The target is a DUF4864 domain-containing protein from Alphaproteobacteria.

Target sequence: MPSPRSLFLLFVLVFGQALPAAAQDNAPKADKSGIVKVIQGQLAAFQADRAADAFSYASPGIQAMFGTPDRFMEMVRGGYMPVYRPREVQFLDLVVEGGRLAQRVLLVGPDGLPVVAWYFMEKQADGAWRIDGVELRGSEDRTT

Starting binder sequence: DVDEIFIDLFLEFLELKKNGAEEKDIEEVKKKLKYYYKELKKKYPKGSSHFSIFKPMYRAVLAN

A model of the two together, with the target as the first chain:
């Protein structure tokens, strides 16, 4: 083959091999570490009685339900004592239930009784995680 | 909005309990909470994460 074809082949490869830039779909994986960090942050905010800080971890939908951090905090004190003042916190598995991503957390409240909190997680457009609801279930809940 | 009504009633219930209100006033609010909890069940599909937040609230009402 003539020597000039070496340069021509380079030119052809440039033309023929351009792929459209893959949408940077940063194939986001369920990030247990990031989810755990969010839940730990809200638990710490409750223990510090920082209502606005605790409220900031809730999803926009949950925030809209309560309107203000003070109403949210009052609800947590009245209905979520194991979340508000846990004696023990143990992160369990990250699961999918009913198409929703949930981080399970074993909590022991001031009464000494264990419950399993199901933190339903919502990923925001910027990739951050927010808490989109918490269900408290009995300690007999299976991890599998 | 049924969500907002239930939340307002729950916070009223907590305030009545805190202030030692008369049983008849507490029972009146509990009846309203029961009614609107049923409306929330109709509004939300089973297993909804948003509905999950109302379950512990209503459980607290039933325990008191």
């Amino acid at each position: 083959m003539p020597s000039p074809r070496s340069l021509f082949l380079l030119f052809v490869l440039v033309f023929g091999q351009a792929l459209p830039a893959a949408a940077q779909d940063n194939a986001p994986k369920a990030d247990k570490s990031g989810i755990v960090k969010v839940i730990q942050g809200q638990l710490a905010a409750f223990q510090a009685d920082r209502a606005a800080d605790a409220f900031s971890y809730a999803s926009p939908g949950i925030q809209a339900m309560f309107g203000t951090p003070d109403r949210f905090m009052e609800m947590v004190r009245g209905g979520y004592m194991p979340v508000y003042r846990p004696r023990e916190v143990q992160f369990l598995d990250l699961v999918v239930e009913g198409g929703r991503l949930a981080q399970r957390v074993l909590l022991v409240g001031p009464d000494g009784l264990p419950v399993v909190a199901w933190y339903f997680m919502e990923k925001q457009a910027d990739g951050a995680w927010r808490i989109d609801g918490v269900e408290l279930r009995g300690s007999e809940d299976r991890t599998t | 909005d049924v969500d907002e009504i239930f939340i307002d009633l729950f916070l009223e219930f907590l305030e009545l309990k805190k202030n030692g209100a008369e049983e008849k006033d507490i029972e009146e609010v509990k009846k309203k909470l029961k009614y609107y909890y049923k409306e929330l069940k109709k509004k939300y599909p089973k297993g909804s994460s948003h509905f999950s937040i109302f379950k512990p609230m209503y459980r607290a009402v039933l325990a008191n």

All structures and effects described here are computed predictions, not measurements, and real binding may differ.

The first mutant combines K17I and S48D, and its predicted affinity is higher than that of the starting binder. Position 17 lies in the binder's helix 1 and position 48 in a loop. Neither holds a steady contact with the target before or after, so the contacts do not explain the gain. This mutant becomes the reference, the best design so far, on which further substitutions are made.

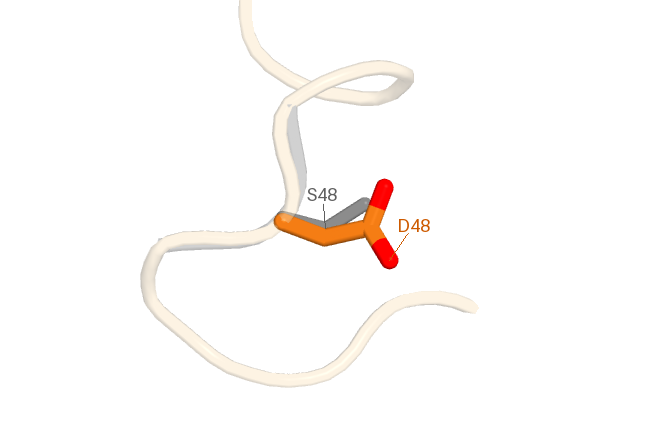
Close-up of S48D, with the old side chain gray and the new one orange; target residues, blue in these close-ups, are too distant to appear here. Throughout, dashed lines are the polar contacts of just the one model drawn; the text goes by what most predictions agree on, which may be fewer bonds.

With I7K, predicted affinity is far lower. In the reference, I7 of helix 1 rests against the target's M65 and F66, whereas the mutant cannot be placed on the target with confidence. A charged lysine is probably a poor partner for these nonpolar side chains, and the reference keeps I7.

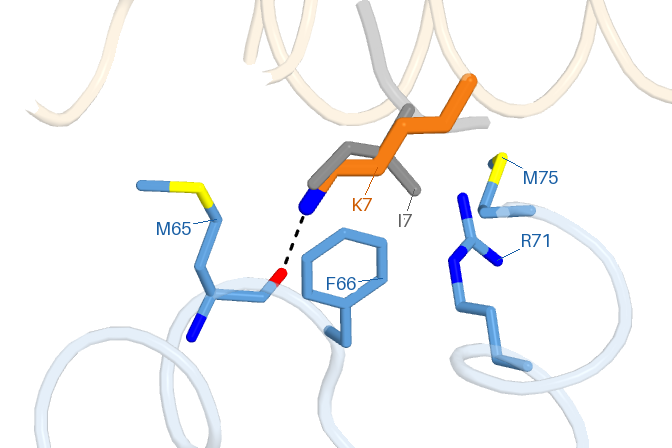
I7K beside target residues M65, F66, R71 and M75.

F54M and K55R, both in helix 3, together give a much lower predicted affinity. Methionine still touches the target's M65, as phenylalanine did. Arginine preserves the salt bridge to the target's E135 but not lysine's packing against it. Nearby, the binder's H50 loses its hydrogen bond to target D132 and its packing against G61 and D132. Even conservative substitutions may therefore unsettle a neighbor, though the responsibility cannot be assigned to either one. Both are dropped.

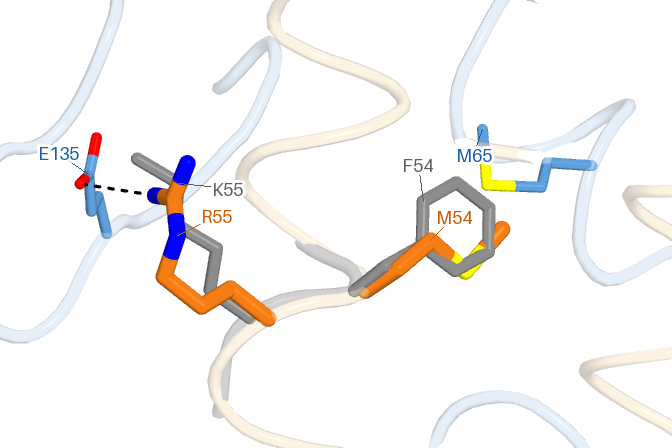
F54M and K55R with the target's M65 and E135.

L14V leaves predicted affinity about the same. Both side chains lie against the target's G78 from helix 1, so the shorter one seems sufficient. A backbone hydrogen bond appears between binder G47 and target R100 without a clear benefit, and the reference is unchanged.

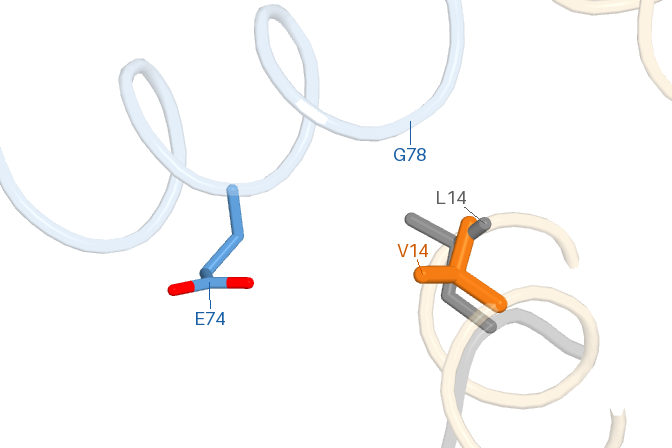
L14V near the target's E74 and G78.

For the helix 3 pair S49A and H50F, predicted affinity falls sharply. S49 hydrogen-bonds to the target's R100 and to both the side chain and backbone of D132, while alanine merely rests against R100 and F120. H50 also hydrogen-bonds to D132 and lies against G61, I62 and M65 of the target. Phenylalanine retains only the packing on I62 and M65. The likely cost is leaving the aspartate without these polar partners, and the pair is discarded.

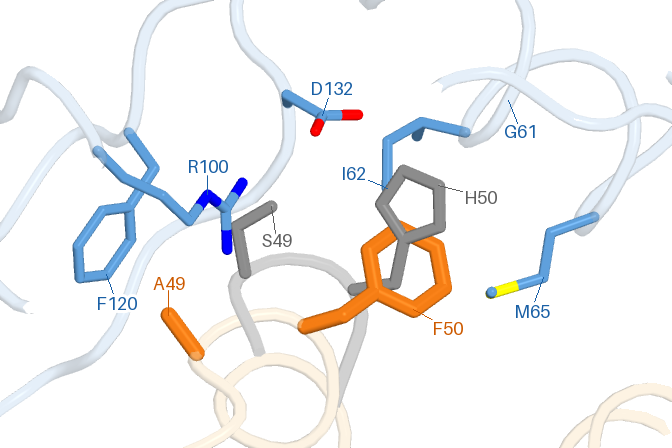
S49A and H50F among target residues G61, I62, M65, R100, F120 and D132.

The mutant carrying L11E and P56S has a higher predicted affinity. In helix 1, L11 lay against the target's R71 and E74; glutamate stays against R71 and forms a salt bridge with it, as the binder's E4 now does too. In helix 3, serine keeps proline's contact with target Y80 but not with L136. Among other shifts, binder S52 gains a hydrogen bond to the backbone of target V134, while S49 loses its bond to R100. Charge pairing around R71 is a plausible source of the gain, although the serine may contribute. This is the new reference.

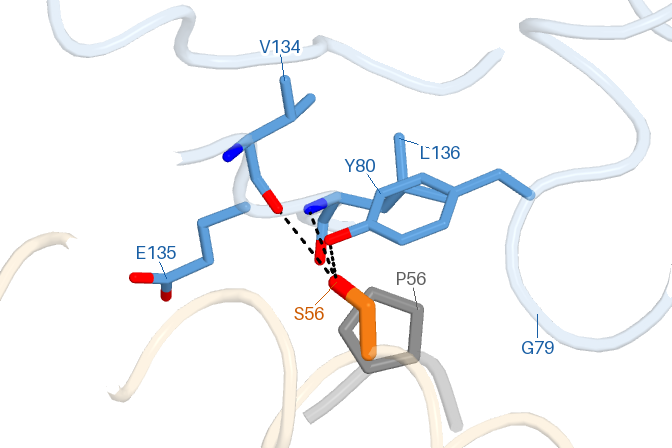
P56S with the target's G79, Y80, V134, E135 and L136.

I53R makes predicted affinity far lower. From helix 3, I53 sits in a largely hydrophobic pocket formed by the target's I62, F66, M75, Y80 and G133. With arginine there is no reliable model of the complex, presumably because a long, charged side chain is costly to bury in such surroundings. Isoleucine stays.

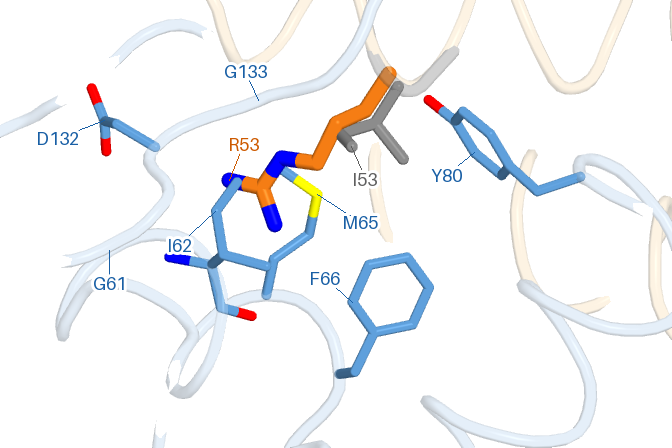
I53R, overlaid on the reference pose, amid target residues including I62, M65, F66 and Y80.

Combining E4N with F54K also brings a large drop in predicted affinity. Asparagine lacks the charge that E4 of helix 1 uses to pair with the target's R71, and lysine puts a charge where F54 covered the target's M65. Either could be harmful, but the mutant's position on the target is too uncertain to read new contacts. Neither substitution is kept.

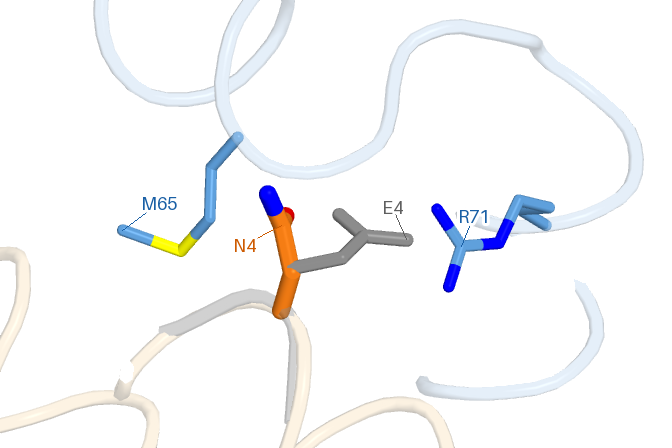
E4N, overlaid on the reference pose, with the target's M65 and R71.

After R59Q, predicted affinity is essentially unchanged. R59 in helix 3 donates a hydrogen bond to the backbone of the target's L136, a residue that glutamine only grazes. That bond seems to add little, and the reference stays as it is.

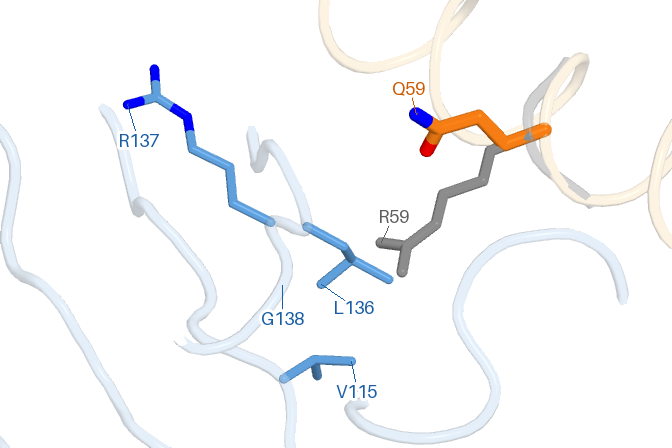
R59Q near target residues V115, L136, R137 and G138.

A60N lowers predicted affinity. A60 of helix 3 only brushes the target's G78 and G79, whereas asparagine packs against G78 and hydrogen-bonds to its backbone. The added contact does not explain the decline, though the bond may fail to repay the cost of stripping water from the amide. Alanine is retained.

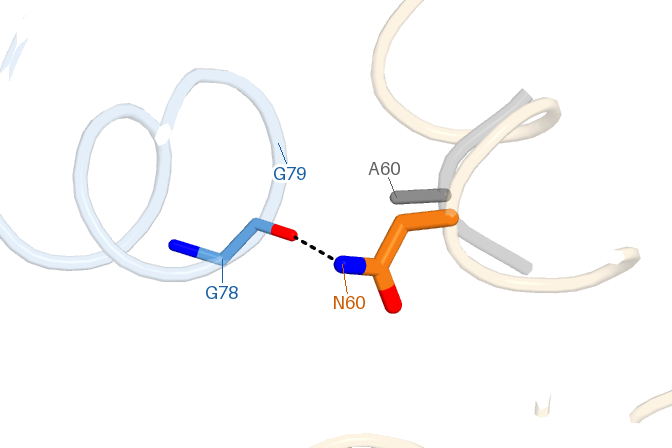
A60N next to the target's G78 and G79.

Predicted affinity rises with S56A. Serine and alanine both lie against the target's Y80, so the contacts alone do not separate them. Alanine favors helices more than serine does and has no hydroxyl to satisfy, which may suit this spot in helix 3 beside an aromatic ring. The mutant takes over as the reference.

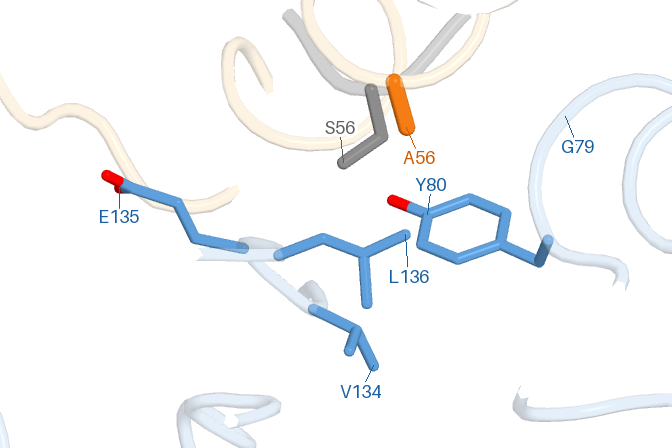
S56A with target residues G79, Y80, V134, E135 and L136.

When I7T is paired with R59F, predicted affinity is much lower, and no convincing bound arrangement emerges. Threonine is smaller and more polar than the isoleucine that meets the target's M65 and F66, and phenylalanine cannot make arginine's hydrogen bond to the target's L136 backbone. The earlier I7K and R59Q results point toward position 7, although a bulky ring at 59 could carry its own penalty. The reference keeps both residues.

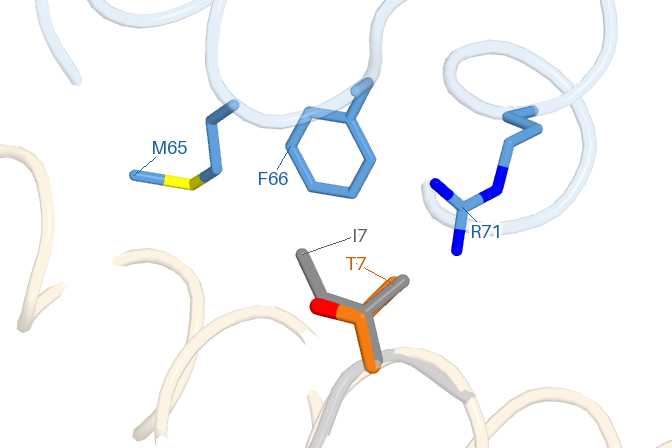
I7T, overlaid on the reference pose, beside the target's M65, F66 and R71.

G47Y results in a far lower predicted affinity. In the current reference, this loop glycine hydrogen-bonds through its backbone to the target's R100. Tyrosine loses that bond and leans on the target's E97 instead. Since gaining the bond made little difference in the L14V mutant, the loop may chiefly need glycine's small size or its unusual backbone freedom. G47 remains.

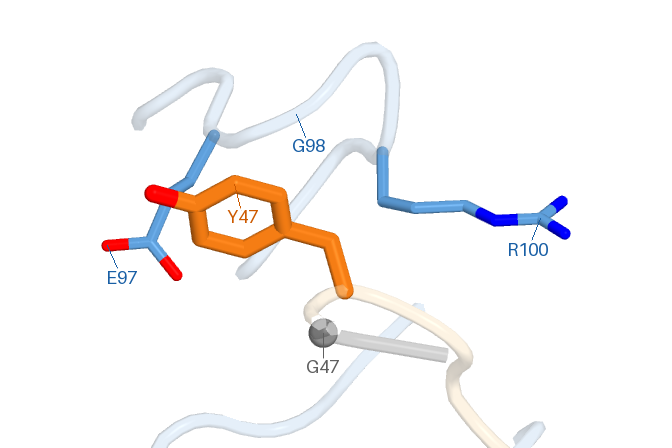
G47Y with target residues E97, G98 and R100.

With A56T and M57Y in helix 3, predicted affinity is again far lower. Threonine adds a hydrogen bond to the target's Y80 and packing against L136. Where methionine touched the target's M75, tyrosine also reaches F66, G79 and Y80 and hydrogen-bonds to the M75 backbone. However, binder I53 leaves M75, binder S52 loses its backbone bond to Y80, and the salt bridge from E4 to target R71 disappears. The larger side chains may gain their contacts by displacing the rest of the interface, and they are not carried forward.

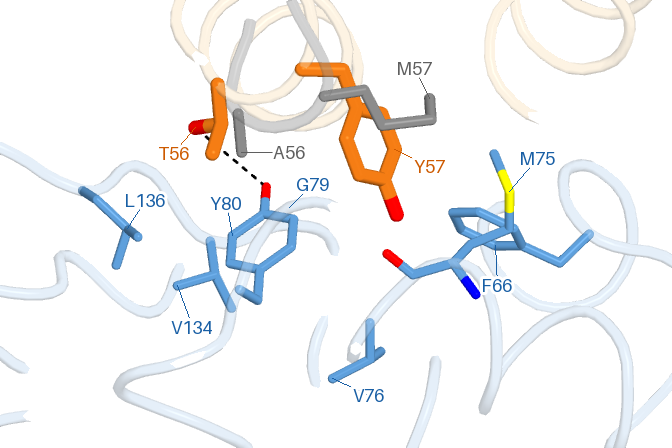
A56T and M57Y among target residues including F66, M75, G79, Y80 and L136.

The substitutions D48G and H50K give a lower predicted affinity. Loop position 48 hardly reaches the target's R100 as either aspartate or glycine. At position 50, lysine keeps only the contact with target M65, giving up histidine's packing against G61, I62 and D132 and its hydrogen bond to D132. This suggests that a positive charge cannot replace histidine's fit, though the glycine may share in the loss. The reference is unchanged.

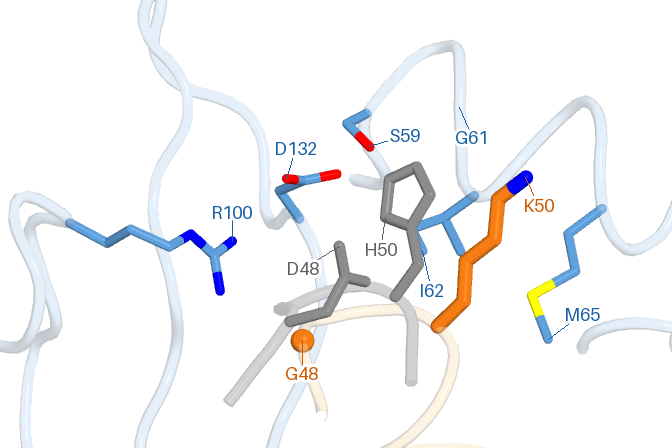
D48G and H50K with target residues including G61, I62, M65, R100 and D132.

I53P together with A63S leaves predicted affinity roughly level. Proline still touches the target's F66 and M75 but no longer I62 or G133, and position 63, also in helix 3, has no steady contact either way. New contacts may compensate: binder D48 forms a salt bridge with target R100, and binder S52 and M57 pack against V134 and F66, respectively. The pocket appears to tolerate a compact nonpolar residue, but the mutant does not replace the reference.

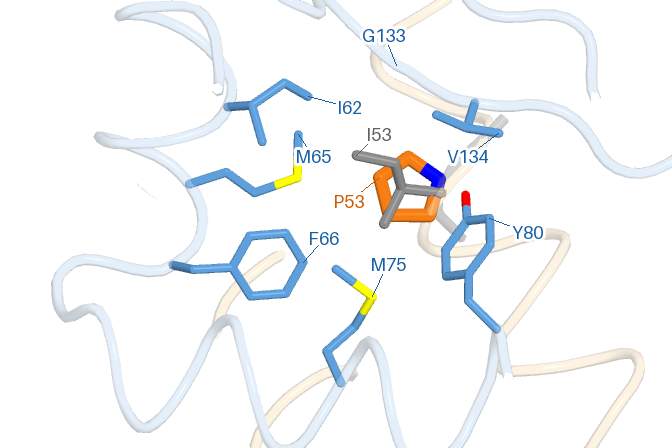
I53P amid target residues including I62, F66, M75 and G133.

The best design overall is the reference established by S56A. It differs from the start by L11E, K17I, S48D and P56A, has a far higher predicted affinity, and its interface is modelled with confidence.

Final binder sequence: DVDEIFIDLFEEFLELIKNGAEEKDIEEVKKKLKYYYKELKKKYPKGDSHFSIFKAMYRAVLAN

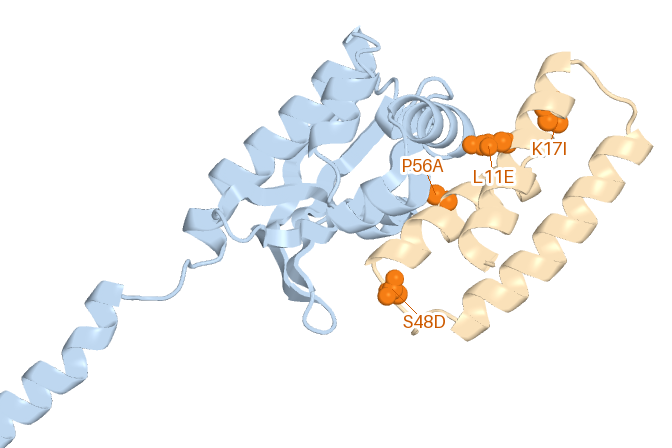
The final complex, with the target pale blue, the binder pale orange and the side chains that differ from the start as orange spheres.

Against this target, the predictions favor nonpolar side chains at binder positions 7, 53, 54 and 57, covering the patch formed by the target's I62, M65, F66 and M75. The evidence is clearest at 7 and 53, where a positive charge alone is very costly. Around that patch, the favored design offers acidic residues at 4, 8 and 11 to the target's R71, S49 and H50 to its D132, and K55 to its E135, although none of these is tested singly. Small residues are preferred at binder position 47, at 56 beside the target's Y80 and at 60 near its G78, while 14 accepts valine and 59 accepts glutamine. The predictions argue against placing charge in the hydrophobic patch, removing the hydrogen-bond partners of D132, and enlarging side chains merely to make more contacts.